# Shaping an antibody against a cold-shock protein

The starting design is an antibody Fv that sits across the strands of a protein from the cold-shock DNA-binding family and reaches onto a neighbouring loop. Every structure and outcome here is computed, and nothing has been measured in a laboratory.

Target: MATGIVKFFAQDKGFGFITPDAGGPDVFVHISAIGTGSPLQDGQKVSYDVGQDRKTGKSKAENVAVLR

Starting design: VH: QVQLVQSGAEVKKPGASVKVSCKASGYSYPGDVMNWMRQAPGQGLEWMGWILEYMEIKKYADKFQGRVTFTLDTSISTAYMELSRLRSDDTAVYYCARDVVGPIIEEYWGQGTLVTVSS VL: DVVMTQSPLSLPVTLGQPASISCRSSQSLLFSNGNNGLHWYLQKPGQSPQLLIYKASNRASGVPDRFSGSGSGTDFTLKISRVEAEDVGVYYCMQTFGLPFTFGQGTKLEIK

A model of the two together, with the target as the first chain:
């Protein structure tokens, strides 16, 4: 489990990127990875797992949850 | 900084396909989205869909589903829109537009590509 | 589909005077985070459209501060505080709340 800050979330398109607290590249997040199914907001703190997209091989966030 | 240059005008017969290219210059970010719109002569704008470069995620407007395909060639910074089974009411200027997402939102449009469908 | 209705469709304006364009949607464009999926574009004669206002009220980069957007939910307004010659063209509102994304019919602004 990793934590980070939502860099942006394009609500009209259902995706965004997370800036990891631990550093490194921004992590892609799709709305389907968010447990509530609700869009994220820029600047929100989140927890997530880092997974890999089977089609492209690129990293993505999974099991994304908003933190207090 | 970002410029989008589209392929030249095309004349097609009904039933044919057309593939419009959109070459971007300048830096792109993983979150950038390429939109495709069209504008029939003397008419307003119509959204056709978008494609996200990072994951090749695509959304098509329902009326074009099954006839339109968006593709990317990242090695030459070029997006493509292919529309098949053309009919006369597909005559329009086709635009690509790139959304740059971040703290400041920017959107860059190509110059447009006229596609004329006539028998 | 979300229907976007603009008024007026034709807007002759005296140079230096204010202008106002209305855009109404057939359903609310308000996201749960308080942003509206409503944007304004200008298409100058012979040119591609350009973004003016995003998310109802935010000016795009390089857009003069005489342009402002307001409204929420279903009713939105674009205002130009003092019309200049380069403001001539067709103004479109666009919604990105629901698929497919849709535009209003356009408002043609002319200097009279």
């Amino acid at each position: 489990m990793a934590t980070g800050i939502v860099k942006f979330f394009a609500q009209d398109k259902g995706f965004g990127f997370i800036t990891p607290d631990a550093g490194g590249p921004d992590v892609f997040v799709h709305i389907s990875a968010i447990g509530t199914g609700s869009p994220l907001q820029d600047g929100q703190k989140v927890s997530y797992d880092v997974g890999q997209d089977r089609k492209t091989g690129k990293s993505k966030a999974e099991n994304v949850a908003v933190l207090r | 900084q970002v410029q989008l240059v589209q392929s030249g005008a095309e004349v097609k017969k009904p039933g044919a396909s057309v593939k419009v290219s959109c070459k971007a210059s300048g830096y792109s970010y993983p979150g950038d989205v390429m939109n495709w719109m069209r504008q029939a002569p003397g008419q307003g704008l119509e959204w056709m869909g978008w494609i996200l470069e990072y994951m090749e995620i695509k959304k098509y407007a329902d009326k074009f589903q099954g006839r339109v395909t968006f593709t990317l060639d990242t090695s030459i910074s070029t997006a493509y829109m292919e529309l098949s089974r053309l009919r006369s009411d597909d005559t329009a200027v086709y635009y690509c537009a790139r959304d740059v997402v971040g703290p400041i939102i920017e959107e860059y449009w190509g110059q447009g590509t006229l596609v004329t469908v006539s028998s | 589909d979300v229907v976007m209705t603009q008024s007026p469709l034709s807007l002759p304006v005296t140079l230096g005077q204010p202008a106002s364009i209305s855009c109404r949607s057939s359903q609310s464009l308000l996201f749960s985070n308080g942003n509206n999926g409503l944007h304004w574009y200008l298409q100058k004669p012979g040119q591609s459209p350009q973004l003016l206002i995003y998310k109802a009220s935010n000016r795009a980069s390089g857009v003069p501060d005489r342009f402002s957007g307001s409204g929420s939910g279903t009713d939105f307004t674009l205002k130009i505080s003092r019309v200049e010659a380069e403001d001539v063209g067709v103004y479109y509102c666009m919604q990105t709340f629901g698929l497919p994304f849709t535009f209003g019919q356009g408002t043609k602004l002319e200097i009279k």

Numbering is sequential along each chain, and binder residues are marked heavy or light. Heavy Pro30, Val33, Leu52, Tyr54, Met55, Ile57 and Val101 cover an aromatic patch formed by target Phe8, Phe15, Phe17 and Phe28. Beside it, target Lys13 lies against heavy Trp50 and forms a salt bridge with heavy Asp99. The light chain meets target Gln11, Asp12 and Gln41. Each variant builds on the running best, initially this design.

## 1. Heavy Trp50→Arg

Heavy Trp50, in CDR-H2, rests against target Lys13. What should we expect from arginine here?

It is expected to diminish binding. Arginine still touches target Lys13 and hydrogen-bonds to the backbone there and at Asp12, but light Thr96 loses its hold on target Asp12. A positive charge is probably a poorer neighbour for lysine than an aromatic ring.

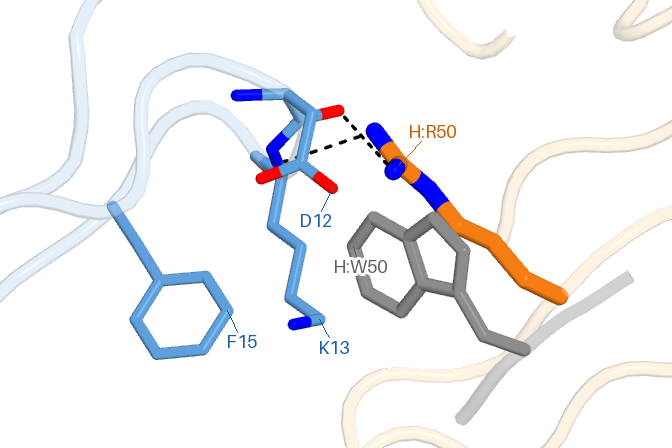
Heavy Trp50→Arg, with the old side chain gray, the new one orange, and target Asp12, Lys13 and Phe15 blue. In every panel, a dashed line is a polar contact in that particular model; some don't hold up in repeat predictions, and the text doesn't count them.

## 2. Heavy Asn35→Tyr and light Phe31→Tyr

Heavy Asn35 in CDR-H1 grazes target Lys13, while light Phe31 in CDR-L1 covers target Gln11 and Asp12. How would you sum up the effect of making both tyrosine?

Predicted binding is essentially unaltered, and neither change is kept. Heavy Tyr35 hydrogen-bonds to target Lys13, but that lysine's salt bridge disappears, and light Tyr31 touches only target Gln11. Gains and losses may cancel.

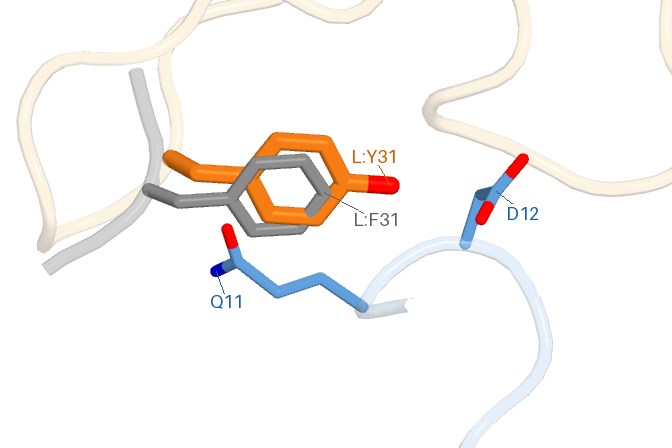
Light Phe31→Tyr beside target Gln11 and Asp12.

## 3. Heavy Asp32→Asn

Heavy Asp32, in CDR-H1, has no lasting contact with the target. Which binds more tightly, the asparagine variant or the running best?

The variant does, by prediction, and becomes the running best. Asparagine makes no lasting contact either, but heavy Ile57, Val101 and Pro103 now reach target His30, Phe15 and Phe8, respectively. Heavy Tyr54 leaves target Phe17, and heavy Met55 leaves target Lys58. Removing the charge may let the loops settle differently.

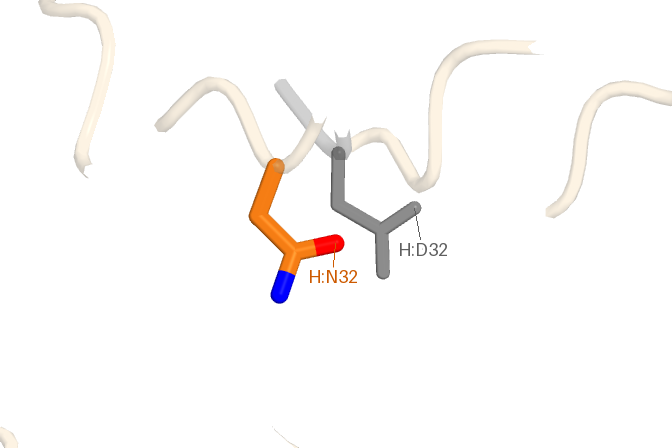
Heavy Asp32→Asn, with no target residue near enough to draw.

## 4. Heavy Val33→Trp

Heavy Val33, in CDR-H1, nestles against target Lys13 and Phe15. With tryptophan, is binding lost, kept or gained?

Predicted binding declines sharply. The complex cannot be modelled with confidence, so there are no new contacts to interpret. The space that holds valine is probably too small for a double ring.

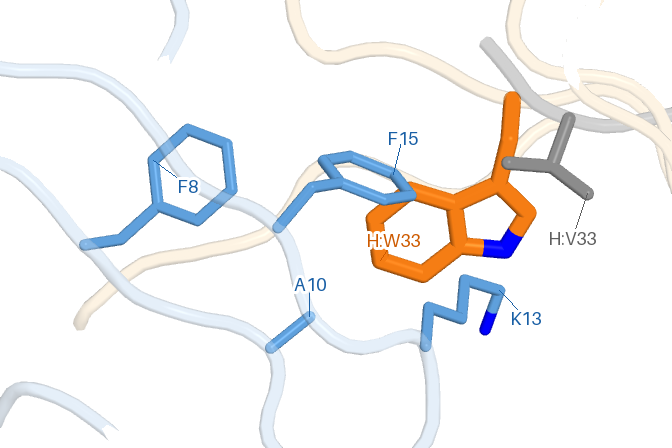
Heavy Val33→Trp with target Phe8, Ala10, Lys13 and Phe15.

## 5. Heavy Tyr29→Leu and light Asn33→Thr

Heavy Tyr29 in CDR-H1 brushes target Phe8, and light Asn33 in CDR-L1 now lies against target Gln11. Do leucine and threonine, respectively, tighten binding?

No, modelled binding is weaker. Light Thr33 hydrogen-bonds to target Gln11 and touches Gln41, but heavy Leu29 finds no steady partner, and the contacts gained with heavy Asn32 vanish. That lost packing may outweigh the new bonding, though neither change can be blamed alone.

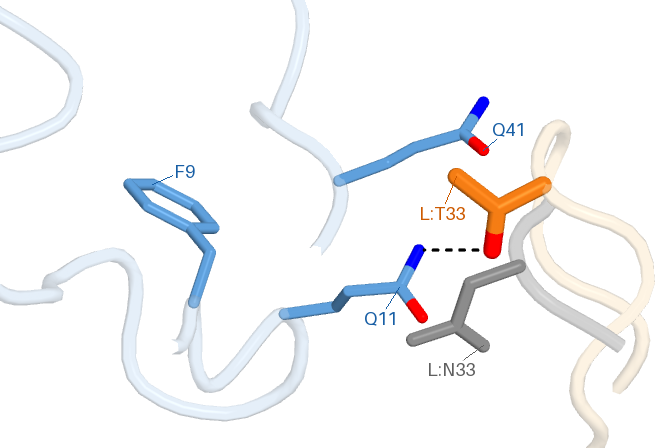
Light Asn33→Thr near target Phe9, Gln11 and Gln41.

## 6. Heavy Lys58→Ile and light Gly98→Gln

Neither heavy Lys58 in CDR-H2 nor light Gly98 in CDR-L3 steadily touches the target. What effect would you expect from isoleucine and glutamine in their places?

The pair is expected to enhance binding, and both are carried forward. Neither new residue engages the target, so the contacts do not explain the gain, and we cannot tell which change supplies it.

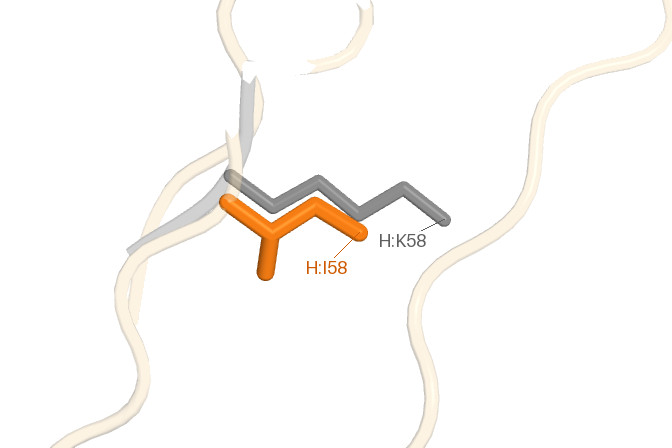
Heavy Lys58→Ile, too far from the target for any target residue to appear.

## 7. Light Phe31→Ser

The ring of light Phe31 lies over target Gln11 and Asp12. What is the consequence of shrinking it to serine?

Predicted binding is reduced. Serine only skims target Gln11, and light Ser32 loses its backbone hydrogen bond to that residue. Heavy-chain contacts with target Ser59 and Phe8 also suffer. A broad ring probably supports the target loop in a way serine cannot.

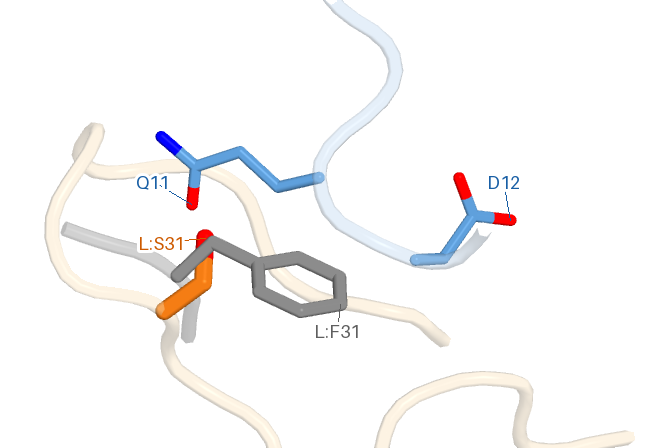
Light Phe31→Ser beside target Gln11 and Asp12.

## 8. Heavy Leu52→His

Heavy Leu52, in CDR-H2, presses on target Phe15 and Phe28. Which holds the target more tightly, the histidine variant or the running best?

The running best does, by a wide predicted margin. Histidine touches both rings too, although the backbone bond from light Ser32 to target Gln11 goes. The likely cost is burying polar nitrogens against a nonpolar surface: contact alone does not make a good chemical match.

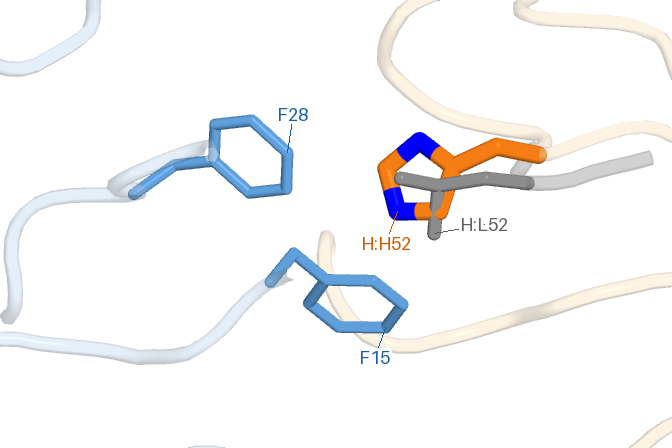
Heavy Leu52→His against target Phe15 and Phe28.

## 9. Heavy Asp99→Gly and light Ser32→Asn

Heavy Asp99 in CDR-H3 pairs with target Lys13, and light Ser32 in CDR-L1 hydrogen-bonds to target Gln11 through backbone and side chain. Do we lose or gain binding with glycine and asparagine, respectively?

Computed binding falls steeply. The salt bridge is gone, light Asn32 keeps only a side-chain bond to target Gln11, and heavy Met55 leaves target Lys60. Losing the charge pair is a plausible cause, though the two changes are not separated.

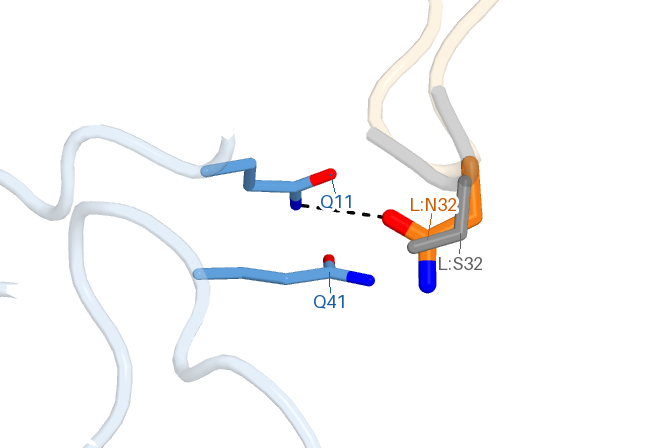
Light Ser32→Asn near target Gln11 and Gln41.

## 10. Heavy Asp99→Glu

Return to heavy Asp99 and its salt bridge with target Lys13. Does glutamate, one carbon longer, give tighter binding?

Yes, binding is predicted to tighten, and this variant becomes the running best. The bridge persists, although glutamate approaches the like charge of target Asp12, which loses its hydrogen bond to light Thr96. The extra reach may improve the bridge enough to cover those costs.

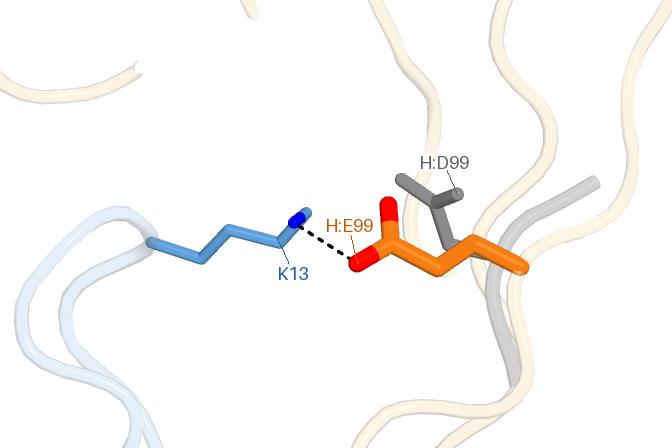
Heavy Asp99→Glu with target Lys13.

## 11. Heavy Gly31→Trp and heavy Val101→Trp

Heavy Gly31 in CDR-H1 hardly reaches target Phe15 and Phe17, while heavy Val101 in CDR-H3 fits against target Phe8, Lys13 and Phe15. What should two tryptophans do?

They are expected to diminish binding greatly. Heavy Trp31 meets target Phe17, and heavy Trp101 meets target Phe8 and Ala10 but leaves Lys13 and Phe15. Heavy Pro30 and Pro103 lose their aromatic partners. Together, the large rings seem to displace existing packing.

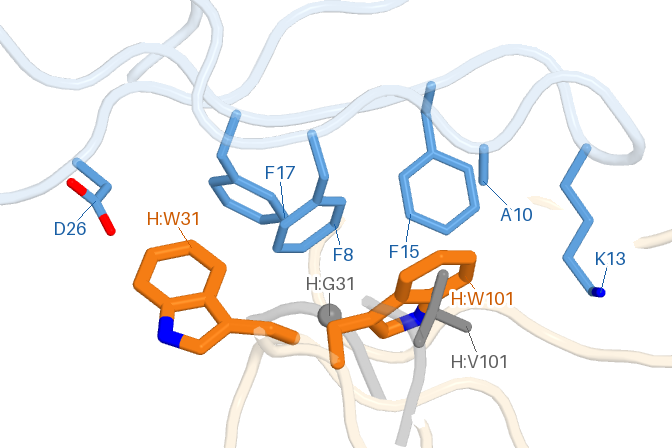
Heavy Gly31→Trp and Val101→Trp among target Phe8, Ala10, Lys13, Phe15 and Phe17.

## 12. Heavy Met55→His and heavy Glu56→Arg

In CDR-H2, heavy Met55 touches target Phe28, Asp53 and Lys60, and heavy Glu56 touches target Thr56. In brief, what follows from histidine and arginine there?

Modelled binding is much reduced. Heavy His55 contacts target Phe28 and Lys58, and heavy Arg56 stays on target Thr56. Nearby, heavy Tyr54 loses target Phe28 and its hydrogen bonds to target Lys58 and Ser59. The pair may unsettle this loop, bringing positive charge toward a lysine-rich surface.

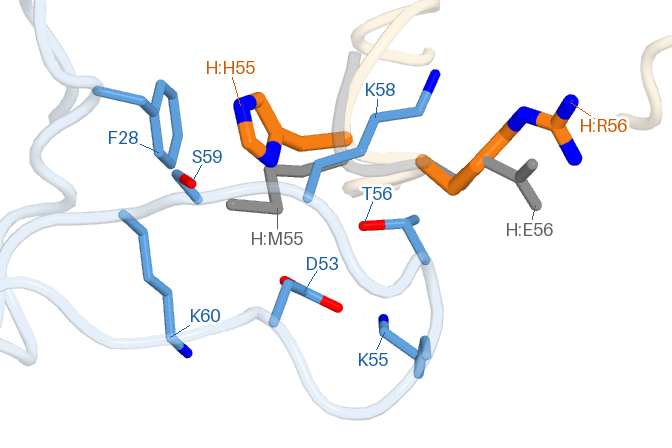
Heavy Met55→His and Glu56→Arg near target Phe28, Asp53, Thr56, Lys58 and Lys60.

## 13. Heavy Ile57→Asn

Heavy Ile57, also in CDR-H2, leans on target His30. Compare the asparagine variant with the running best: which binds more tightly?

The prediction favors the running best. Asparagine scarcely reaches target His30, and heavy Val101 slips off target Phe8. Isoleucine's nonpolar bulk probably helps seat this part of the interface.

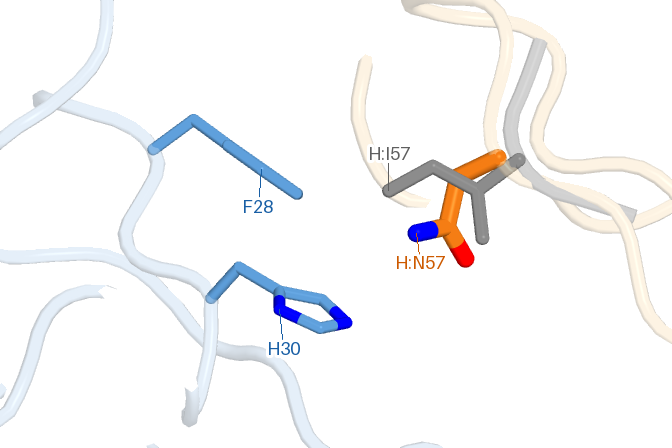
Heavy Ile57→Asn beside target Phe28 and His30.

## 14. Heavy Tyr54→Phe

Heavy Tyr54, in CDR-H2, lies against target Phe28 and Lys58. Its backbone hydrogen-bonds to that lysine, and its hydroxyl to the backbone of target Ser59. Is binding lost with phenylalanine?

No, predicted binding is roughly preserved, though the running best keeps tyrosine. Only the hydroxyl's bond disappears, which suggests that it adds little to the ring packing and backbone bond.

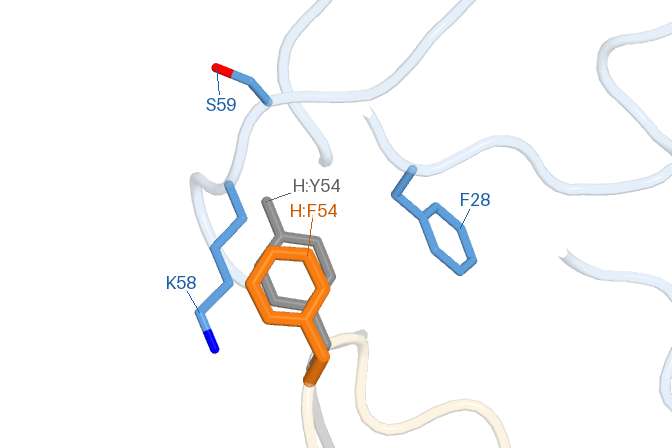
Heavy Tyr54→Phe with target Phe28, Lys58 and Ser59.

## 15. Heavy Val101→Phe

Heavy Val101 sits against target Phe8, Lys13 and Phe15. Does phenylalanine here make the antibody bind more tightly?

No, computed binding is weaker. The ring touches target Phe8, Ala10 and Phe15 but leaves Lys13. Contacts appear elsewhere with target Asp26 and Phe17, while others with His30, Phe8 and Gln11 are lost. As with tryptophan, extra bulk seems to shift the surrounding fit.

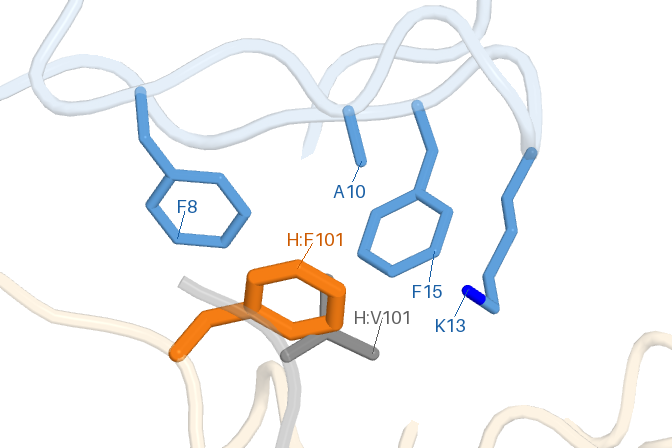
Heavy Val101→Phe among target Phe8, Ala10, Lys13 and Phe15.

## 16. Heavy Leu52→Pro

Heavy Leu52 spans target Phe15 and Phe28. What do you expect from proline?

It is expected to diminish binding. Proline keeps target Phe15 but misses Phe28. The penalty is smaller than with histidine, suggesting that this position needs nonpolar character first, and then the length to reach both rings.

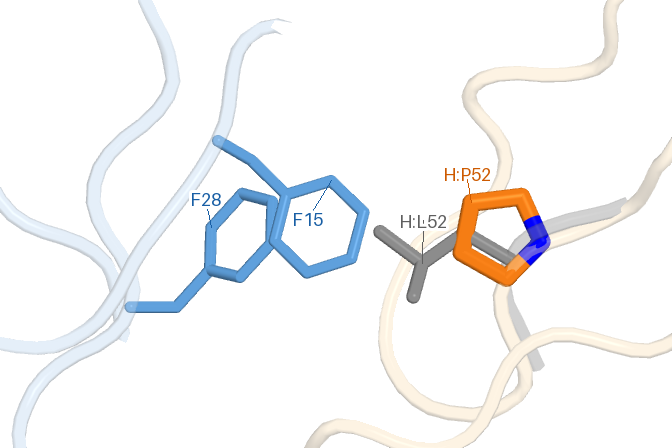
Heavy Leu52→Pro with target Phe15 and Phe28.

## 17. Heavy Met55→Lys

Heavy Met55 lies among target Phe28, Asp53 and Lys60. How would you summarise the effect of lysine, another long, flexible side chain?

Predicted binding is greatly reduced. Lysine touches target Phe28 and Asp53, without forming a salt bridge, and loses target Lys60. Charge repulsion and the cost of burying a polar group are likely reasons, and the latter also fits the variant with histidine here.

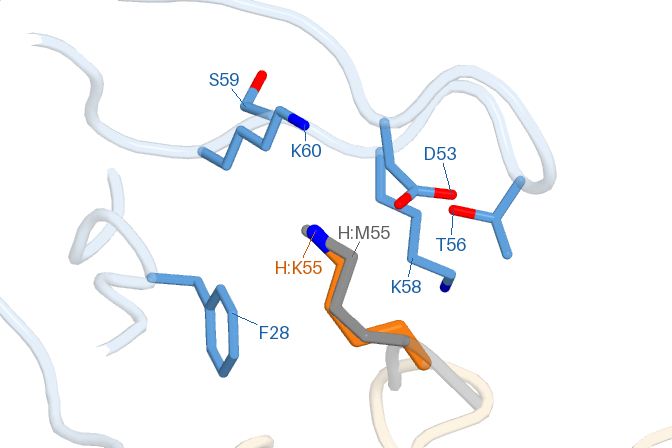
Heavy Met55→Lys near target Phe28, Asp53, Lys58 and Lys60.

## What this target wants

The best design overall is variant 10, carrying heavy Asp32→Asn, Lys58→Ile and Asp99→Glu with light Gly98→Gln. It is predicted to bind far better than the start, and its interface is modelled with confidence.

Final design: VH: QVQLVQSGAEVKKPGASVKVSCKASGYSYPGNVMNWMRQAPGQGLEWMGWILEYMEIIKYADKFQGRVTFTLDTSISTAYMELSRLRSDDTAVYYCAREVVGPIIEEYWGQGTLVTVSS VL: DVVMTQSPLSLPVTLGQPASISCRSSQSLLFSNGNNGLHWYLQKPGQSPQLLIYKASNRASGVPDRFSGSGSGTDFTLKISRVEAEDVGVYYCMQTFQLPFTFGQGTKLEIK

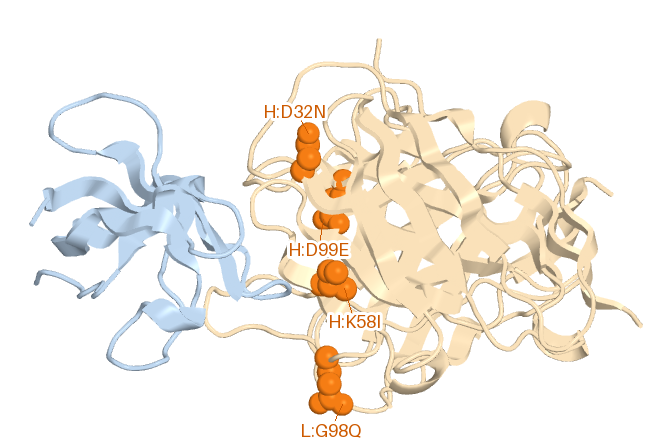
The final complex, with the target pale blue, the binder pale orange, and side chains that differ from the start as orange spheres.

Over the target's aromatic patch, the predictions favor nonpolar side chains of moderate size: valine at heavy 33 and 101, leucine at heavy 52, methionine at heavy 55 and isoleucine at heavy 57. At heavy 54, either tyrosine or phenylalanine serves.

For target Lys13, they favor tryptophan at heavy 50 and an acid at heavy 99, preferably glutamate. Target Gln11 and Asp12 appear best served by an aromatic ring at light 31. Away from direct contact, asparagine at heavy 32 is favored, as is the pairing of heavy Ile58 with light Gln98.

The predictions argue against large rings at heavy 33 or 101, polar side chains at heavy 52, 55 or 57, and positive charge beside the target's lysines.